# Designing a nanobody against a DUF4280 protein

The target is a DUF4280 domain-containing protein from Pseudomonadota.

Target sequence: MSTLVTTGAMIMCAAGSAPVPFTAIGQIFLGAGMAGNISSVIPMVDIPTFGSCTILAAETLGVDTVCVPAPAGTWIPGVPTVLMGEMCALDQTSILMCSIGGAITVQFPGQISAIAAA

Starting nanobody, numbered sequentially along the chain: QVQLQESGGGLVQPGGSLRLSCAASGFTGKLRLMGWFRQAPGKEREFVAASSADSDGANYADSVKGRFTISTDNAKNTVYLQMNSLNSGDTAVYYCAAIIAEDDDDDYYRITMYWGQGTQVTVSS

Backbone model:
Amino acid sequence: MSTLVTTGAMIMCAAGSAPVPFTAIGQIFLGAGMAGNISSVIPMVDIPTFGSCTILAAETLGVDTVCVPAPAGTWIPGVPTVLMGEMCALDQTSILMCSIGGAITVQFPGQISAIAAA
Amino acid sequence: QVQLQESGGGLVQPGGSLRLSCAASGFTGKLRLMGWFRQAPGKEREFVAASSADSDGANYADSVKGRFTISTDNAKNTVYLQMNSLNSGDTAVYYCAAIIAEDDDDDYYRITMYWGQGTQVTVSS
């Protein structure tokens, strides 16, 4: 069982400095927020900066420490049995890879009522 | 100590095939996702493919769709990348990546991404 994710969710990168708000763009609402899907991966639109990046800081010896999110692929696995438009729904268990080497997770899904069997 | 052991790289002719494998070991938490990135000389590391460890979710970069297939063997904590119809643009060091949730009971929010050492794939023309 997993909770579906909406705009207003809080996401966190393992290499980031703080959780940040997630934005979903679409036509389907779950309560007051638009529902996310596995393609909700647009940097600086869906996925804002996480502030700093410990991986960049280590690789550049402190010269470049600022997170510029670099989502790689889609959120995985999503919820194959639930579609938000043409794309699988995004749930709290899904993970988004960052090309720099971080992993992005959903700490808070933005709503608590809509749940899917996964 | 988490370890990712890649194998299967090598030299291949254009149009040929290779199969990469990567085994994850040395962890106590839950393996959530495994995948492959690649880095060609003078280029940034790019995503190739990734697969969920728990379900059938998989995703591919557009440049490899239809030619590469990712698969997993959960009993062995191993991911495979079947690479067909290789061309010179596929020449790179291929890195295995794994995402592991540290098991503090149900604490799936704490995850770490680990990298392998890389295996060279060279497509000679």

All structures and binding outcomes here are computer predictions, not measurements.

## Ser55 to Ile, Ile99 to Val, Ile111 to Val and Thr112 to Leu

Problem: Binder Ser55 in CDR2 grazes target Pro77. In CDR3, Ile99 packs against target Ile95, Met97 and Ala103, Ile111 meets target Ile95, Ala103 and Thr105, and Thr112 makes no lasting contact. What do these replacements do together?

Solution: The candidate outperforms the start in silico and becomes the current lead. Ile55 rests on target Pro77 and Pro80, Val99 keeps its predecessor's partners, Val111 retains only Thr105, and Leu112 brushes Ala14. Framework Phe47 also gains target Met97. The nonpolar surfaces may fit better, but no single replacement can take the credit.

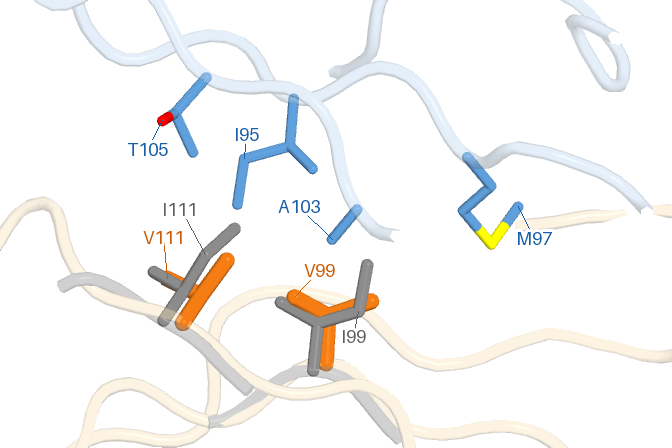
Ile99 to Val and Ile111 to Val near target Ile95, Met97, Ala103 and Thr105, with old side chains gray, new ones orange and target residues blue. Throughout, dashed lines are the polar contacts of just the one model drawn; only those that persist from model to model count as bonds in the text.

## Ala50 to Leu

Problem: Ala50 in CDR2 lightly touches target Ile76 and Met97. How does a larger hydrophobic side chain fare here?

Solution: It underperforms badly in silico and is dropped. No reliable pose emerges, so leucine's contacts are unknown. The space may be too tight for it.

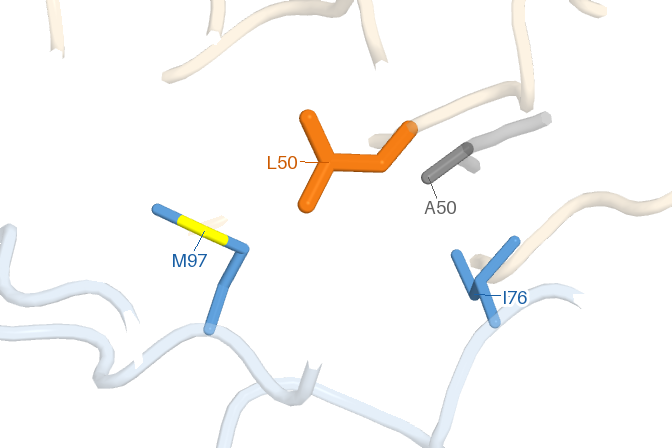
Ala50 to Leu beside target Ile76 and Met97.

## Ser52 to Asp

Problem: Ser52 in CDR2 lies against target Pro77. What comes of placing a negative charge there?

Solution: This candidate outperforms the current lead in silico and takes its place. Asp52 still lies against Pro77, so the contacts do not explain the gain.

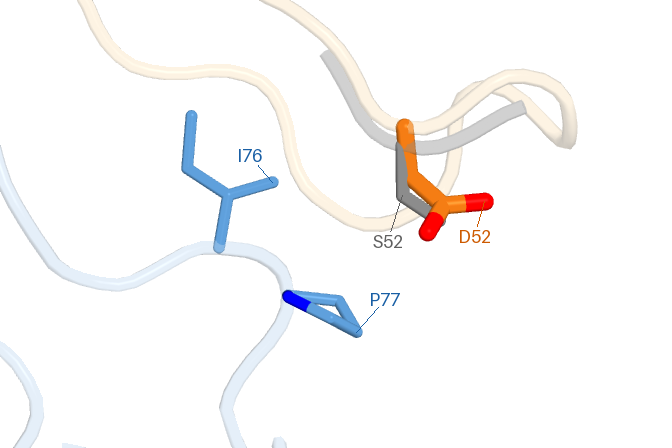
Ser52 to Asp near target Ile76 and Pro77.

## Val111 to Gly

Problem: Binder Val111 packs against target Thr105. What happens without its side chain?

Solution: In silico the candidate underperforms by a wide margin, with no dependable pose, and valine stays. Glycine removes packing surface and frees the backbone, either of which could unsettle CDR3.

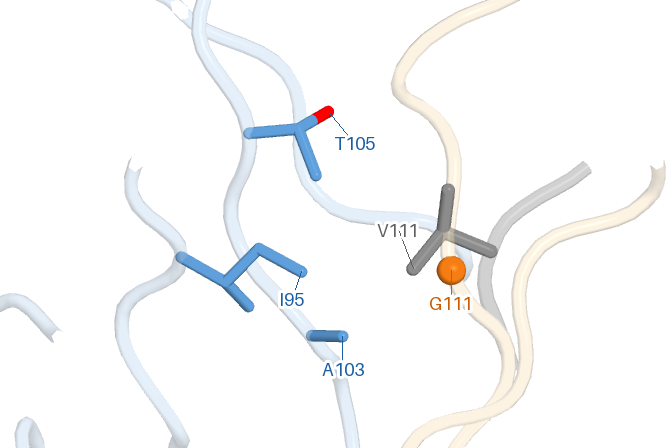
Val111 to Gly with target Ile95, Ala103 and Thr105.

## Gly57 to Ala

Problem: Gly57 in CDR2 only skims target Ile76 and Pro77. What does adding a methyl group do?

Solution: Alanine outperforms glycine in silico, making this the current lead. Ala57 now sits against target Pro77. Its methyl probably suits the nonpolar proline ring, and it may also steady the loop.

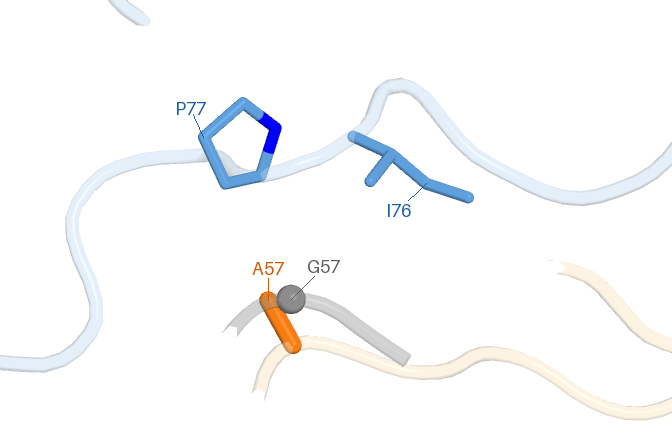
Gly57 to Ala beside target Ile76 and Pro77.

## Arg32 to Leu, Asp52 to Asn, Tyr108 to His and Tyr109 to Phe

Problem: Arg32 in CDR1 hydrogen-bonds to the backbone of target Thr93 and leans on Ile95. Binder Asp52 meets target Pro77, while Tyr108 and Tyr109 in CDR3 have no steady partners. How does this combination compare?

Solution: It underperforms severely in silico and is discarded. No trustworthy pose is found. Leucine's side chain cannot make arginine's hydrogen bond, which may matter, but the other replacements could share the blame.

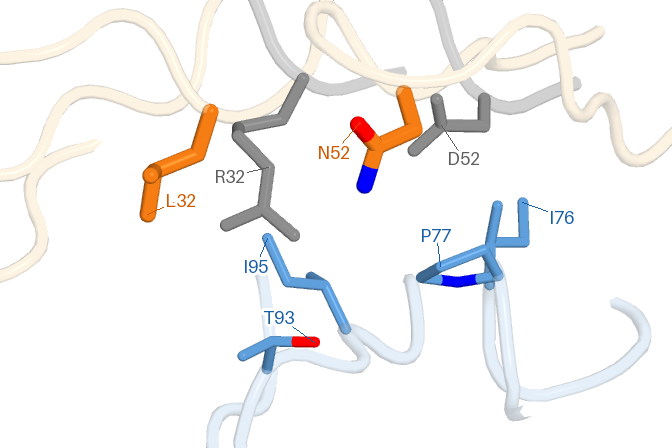
Arg32 to Leu and Asp52 to Asn near target Ile76, Pro77, Thr93 and Ile95.

## Ile55 to Ser

Problem: Binder Ile55 rests on target Pro77 in the current lead. What follows from restoring the original serine?

Solution: The two perform about equally in silico, and Ile55 is kept. Ser55 merely grazes the proline, suggesting that packing from this position contributes little.

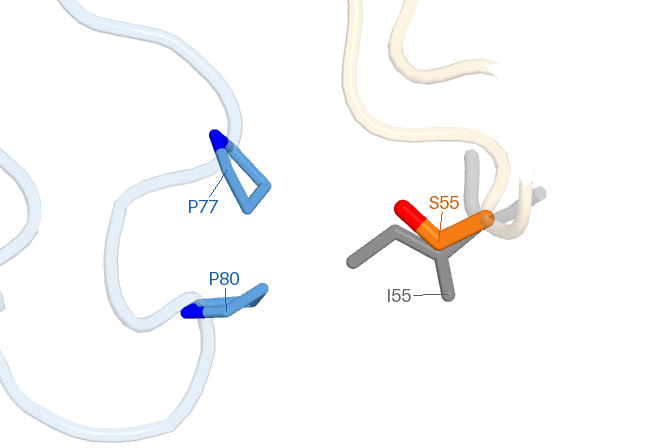
Ile55 to Ser near target Pro77 and Pro80.

## Arg32 to Gln, Asn59 to Tyr, Val99 to Ile and Tyr109 to Phe

Problem: Binder Arg32 engages target Thr93 and Ile95. Asn59 in CDR2 lies along target Gly73 and Thr74, hydrogen-bonding to the latter's backbone. Val99 covers target Ile95 and Met97, and Tyr109 has no steady partner. What is the joint effect?

Solution: The candidate greatly underperforms in silico, so the current lead stands. Without a credible pose, the cause is uncertain. Both backbone hydrogen bonds are at risk, and a tyrosine ring at 59 may crowd the target's loop.

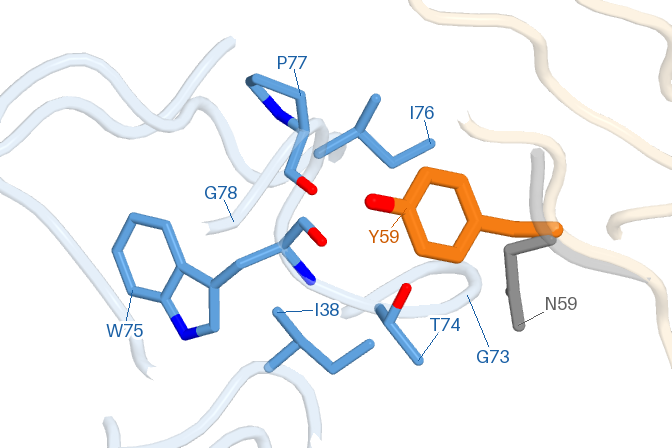
Asn59 to Tyr, overlaid on the current lead's pose, with target Ile38 and Gly73 through Gly78.

## Asn59 to Ala

Problem: Binder Asn59 contacts target Gly73 and bonds to the Thr74 backbone. How does a methyl compare with its amide?

Solution: Alanine underperforms in silico and is not adopted. It touches target Thr74 and Ile76, but the hydrogen bond and the Gly73 contact are gone. An exposed backbone offers polar groups, which an amide probably serves better.

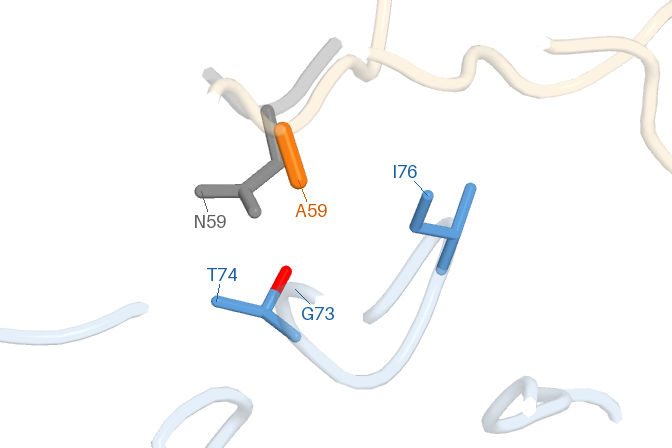
Asn59 to Ala with target Gly73, Thr74 and Ile76.

## Met113 to Leu

Problem: Met113 in CDR3 lies across target Met97, Gly101 and Gly102. What changes with a branched side chain of similar size?

Solution: Leucine underperforms sharply in silico, and methionine remains. Leu113 touches the same residues, so the contacts alone give no explanation. Possibly the flexible, unbranched methionine follows this glycine-rich surface more closely.

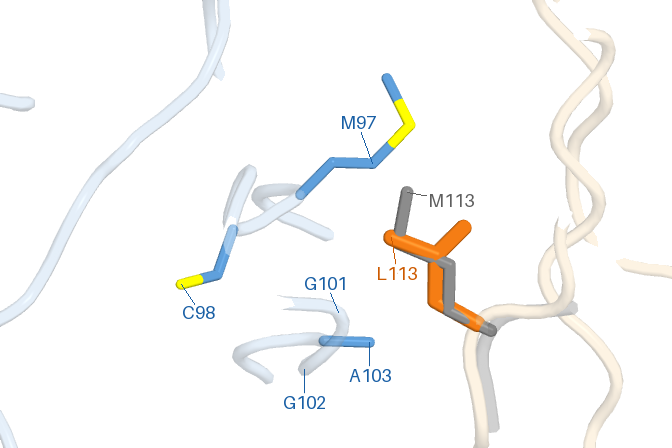
Met113 to Leu against target Met97, Cys98, Gly101, Gly102 and Ala103.

## Leu33 to Val

Problem: Leu33 in CDR1 nestles among target Ile76, Ile95 and Met97. What does shortening it do?

Solution: The result in silico is roughly a tie, and the current lead keeps leucine. Val33 holds target Ile76 and Met97 but loses Ile95, while binder Asn59 gains a hydrogen bond to target Thr74. A smaller aliphatic residue appears sufficient for this hydrophobic patch.

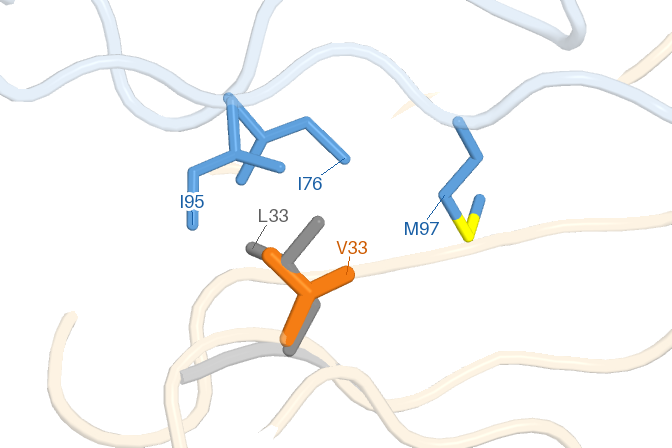
Leu33 to Val among target Ile76, Ile95 and Met97.

## Arg32 to Leu, Leu33 to Thr, Ser51 to Phe and Asp52 to Gly

Problem: Binder Arg32 and Leu33 together engage target Ile76, Thr93, Ile95 and Met97. In CDR2, Ser51 brushes target Ile76 and Asp52 meets Pro77. How does changing both neighboring pairs turn out?

Solution: The candidate underperforms heavily in silico and is set aside. It yields no convincing pose. Losing arginine's hydrogen bond, putting a hydroxyl on the hydrophobic patch or reshaping CDR2 could each contribute.

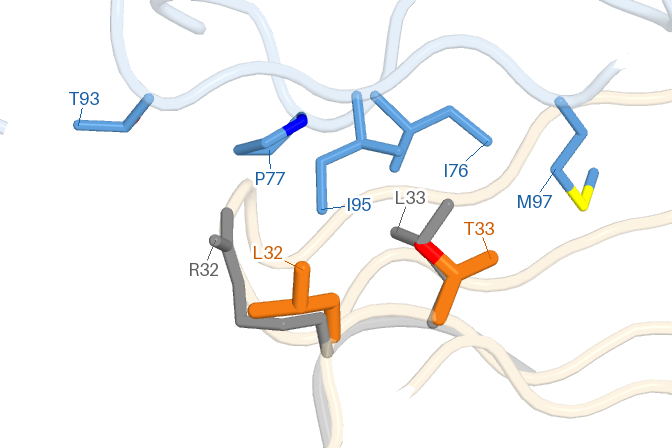
Leu33 to Thr and Arg32 to Leu, overlaid on the current lead's pose, with target Ile76, Pro77, Thr93, Ile95 and Met97.

## Arg32 to Phe, Ser51 to Asp, Asp52 to Tyr and Tyr109 to Asp

Problem: Binder Arg32 meets target Thr93 and Ile95, Ser51 skims Ile76, Asp52 touches Pro77, and Tyr109 lacks a steady contact. What does redistributing rings and charges do?

Solution: In silico it underperforms by a long way and goes no further. Phe32 keeps target Ile95 but loses the Thr93 backbone bond, which Tyr52 takes up while packing against Ile76 and Pro77. Neither new aspartate finds a lasting partner. Binder Asn59 gains a hydrogen bond to target Thr74 but leaves Gly73. Evidently new contacts need not mean stronger predicted binding, though the cause cannot be isolated.

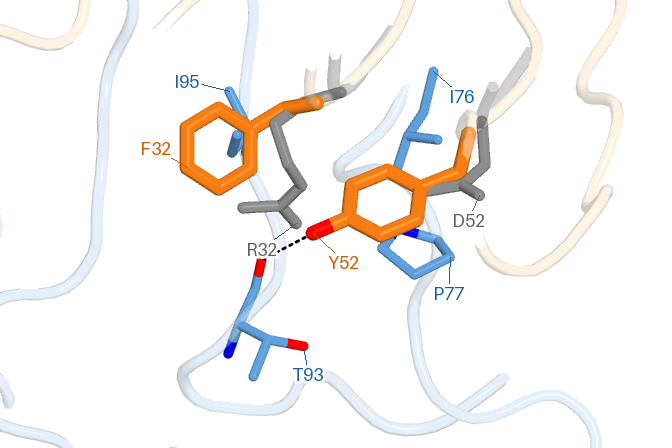
Asp52 to Tyr and Arg32 to Phe with target Ile76, Pro77, Thr93 and Ile95.

## Leu33 to Tyr

Problem: Binder Leu33 sits against target Ile76, Ile95 and Met97. How does an aromatic ring fare there?

Solution: Tyrosine underperforms drastically in silico and is rejected. No pose is predicted with confidence. Since valine is tolerated, the likely trouble is the ring's bulk, or its hydroxyl in nonpolar surroundings.

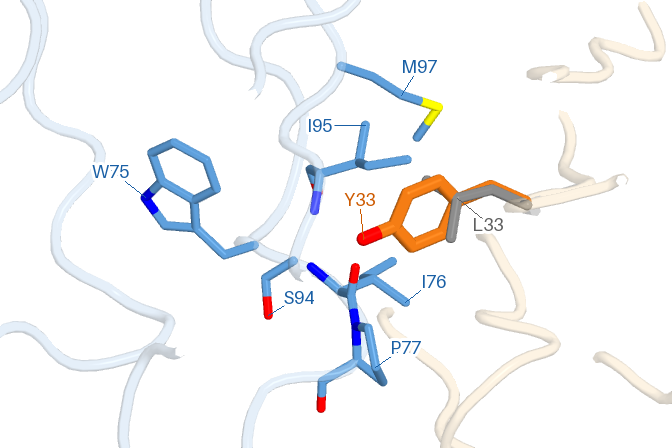
Leu33 to Tyr, overlaid on the current lead's pose, with target Trp75, Ile76, Pro77, Ser94, Ile95 and Met97.

## Tyr109 to Phe

Problem: Binder Tyr109 makes no consistent target contact in the current lead. What is the effect of removing just its hydroxyl?

Solution: Performance in silico is essentially level, and tyrosine is retained. Phe109 packs against target Gln107, and its backbone hydrogen-bonds to Thr105, without evident benefit. This replacement alone is therefore unlikely to explain the earlier losses that include it.

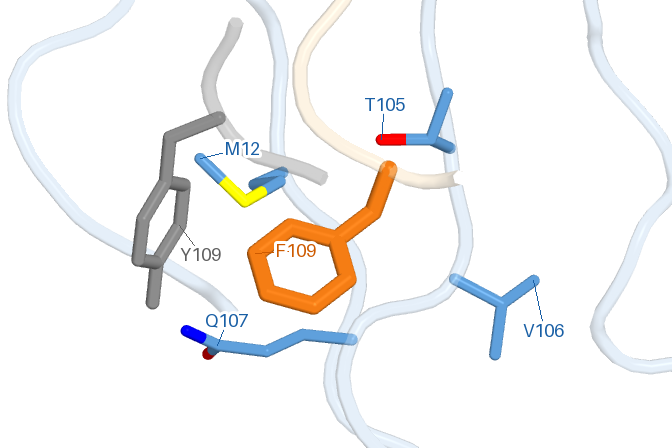
Tyr109 to Phe, with the old binder overlaid on the new pose, near target Met12, Thr105, Val106 and Gln107.

## Arg32 to Gln

Problem: Binder Arg32 reaches the target's Thr93 backbone and lies against Ile95. How does a shorter, neutral polar residue compare?

Solution: Glutamine underperforms in silico, so arginine stays. Gln32 keeps target Ile95 but loses the hydrogen bond, suggesting that arginine's reach or charge matters. The drop is milder than when this replacement comes in a group, so its companions there probably add to the damage.

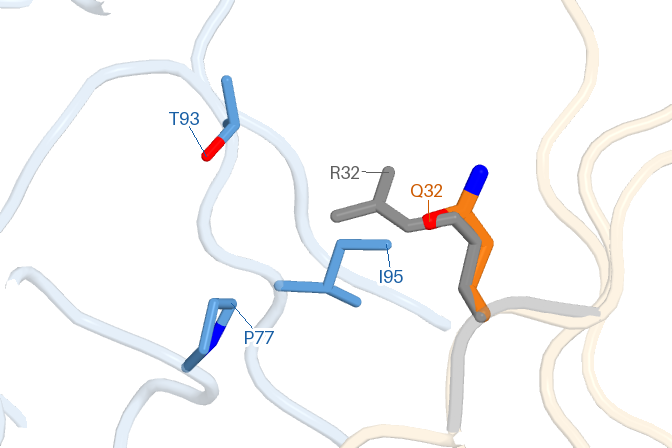
Arg32 to Gln near target Pro77, Thr93 and Ile95.

## Ala50 to Pro, Ile55 to Thr, Asn59 to Leu and Tyr108 to Arg

Problem: Binder Ala50 now packs against target Met97, Ile55 against Pro77, and Asn59 against Gly73 and Thr74, with its hydrogen bond. Tyr108 has no steady partner. What does this set do?

Solution: The candidate falls far behind, underperforming in silico, and is not kept. Pro50, Leu59 and Asp52 all meet target Ile76, and Arg108 touches Gln107. Binder positions 52, 55 and 57 all leave target Pro77, Leu33 leaves Ile95, and the Thr74 backbone bond disappears. CDR2 seems to sit differently, though no one replacement can be blamed.

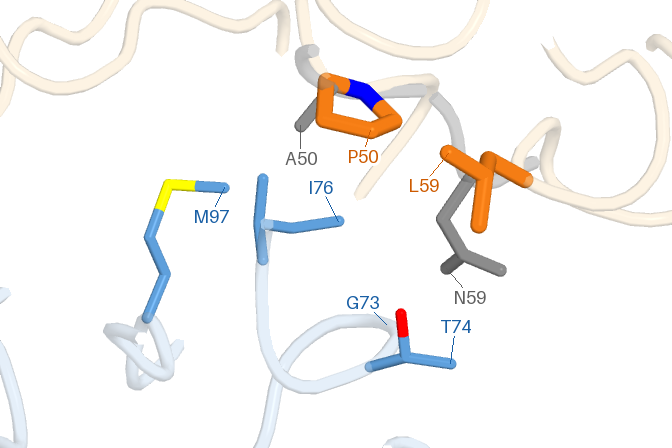
Asn59 to Leu and Ala50 to Pro with target Gly73, Thr74, Ile76 and Met97.

## Met113 to Thr

Problem: Binder Met113 spans target Met97, Gly101 and Gly102. What happens with a short polar side chain?

Solution: Threonine underperforms by a large margin in silico and is dropped. It hydrogen-bonds to the target's Gly101 backbone but gives up methionine's packing, and binder Phe47 loses target Met97. Taken with the leucine result, this suggests that a long, unbranched nonpolar chain fits best.

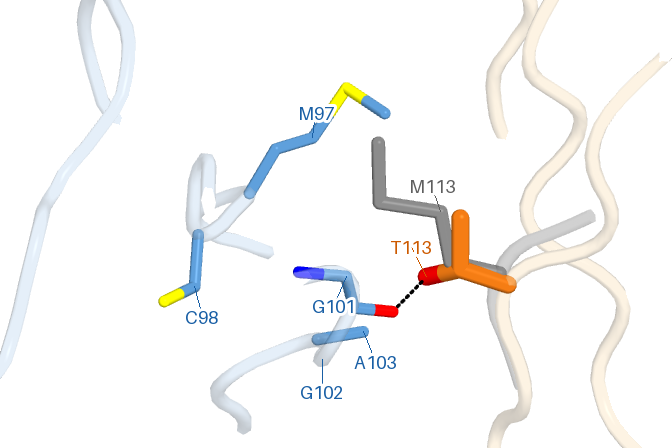
Met113 to Thr against target Met97, Cys98, Gly101, Gly102 and Ala103.

## The final design

The best design overall carries Ser52 to Asp, Ser55 to Ile, Gly57 to Ala, Ile99 to Val, Ile111 to Val and Thr112 to Leu. It far outperforms the start in silico, with a confidently modelled interface.

Final sequence: QVQLQESGGGLVQPGGSLRLSCAASGFTGKLRLMGWFRQAPGKEREFVAASDADIDAANYADSVKGRFTISTDNAKNTVYLQMNSLNSGDTAVYYCAAVIAEDDDDDYYRVLMYWGQGTQVTVSS

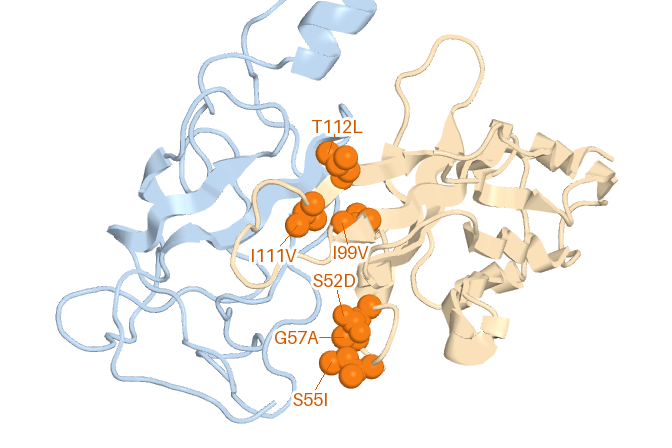
The final complex, with the target pale blue, the binder pale orange and side chains that differ from the start as orange spheres.

## What this target wants from a binder

The predictions favor closely fitted nonpolar side chains over target Ile76, Ile95 and Met97 and the neighboring strand surface. On the binder, that means leucine or valine at 33, a small alanine at 50, methionine at 113, and valines at 99 and 111, although those valines arrive only as part of a group. Framework Phe37, Phe47 and Trp115 add packing around target Ala72, Met97 and Gly101, but their importance is untested.

They also favor hydrogen bonds from binder Arg32 to the target's Thr93 backbone and from Asn59 to the Thr74 backbone. Beside target Pro77, the binder does better with Asp52 and Ala57, while positions 55 and 109 tolerate the single replacements tried.

The changes to avoid, by these predictions, are extra bulk at binder positions 33 and 50, glycine at 111, branched substitutes for Met113, and loss of either backbone hydrogen bond.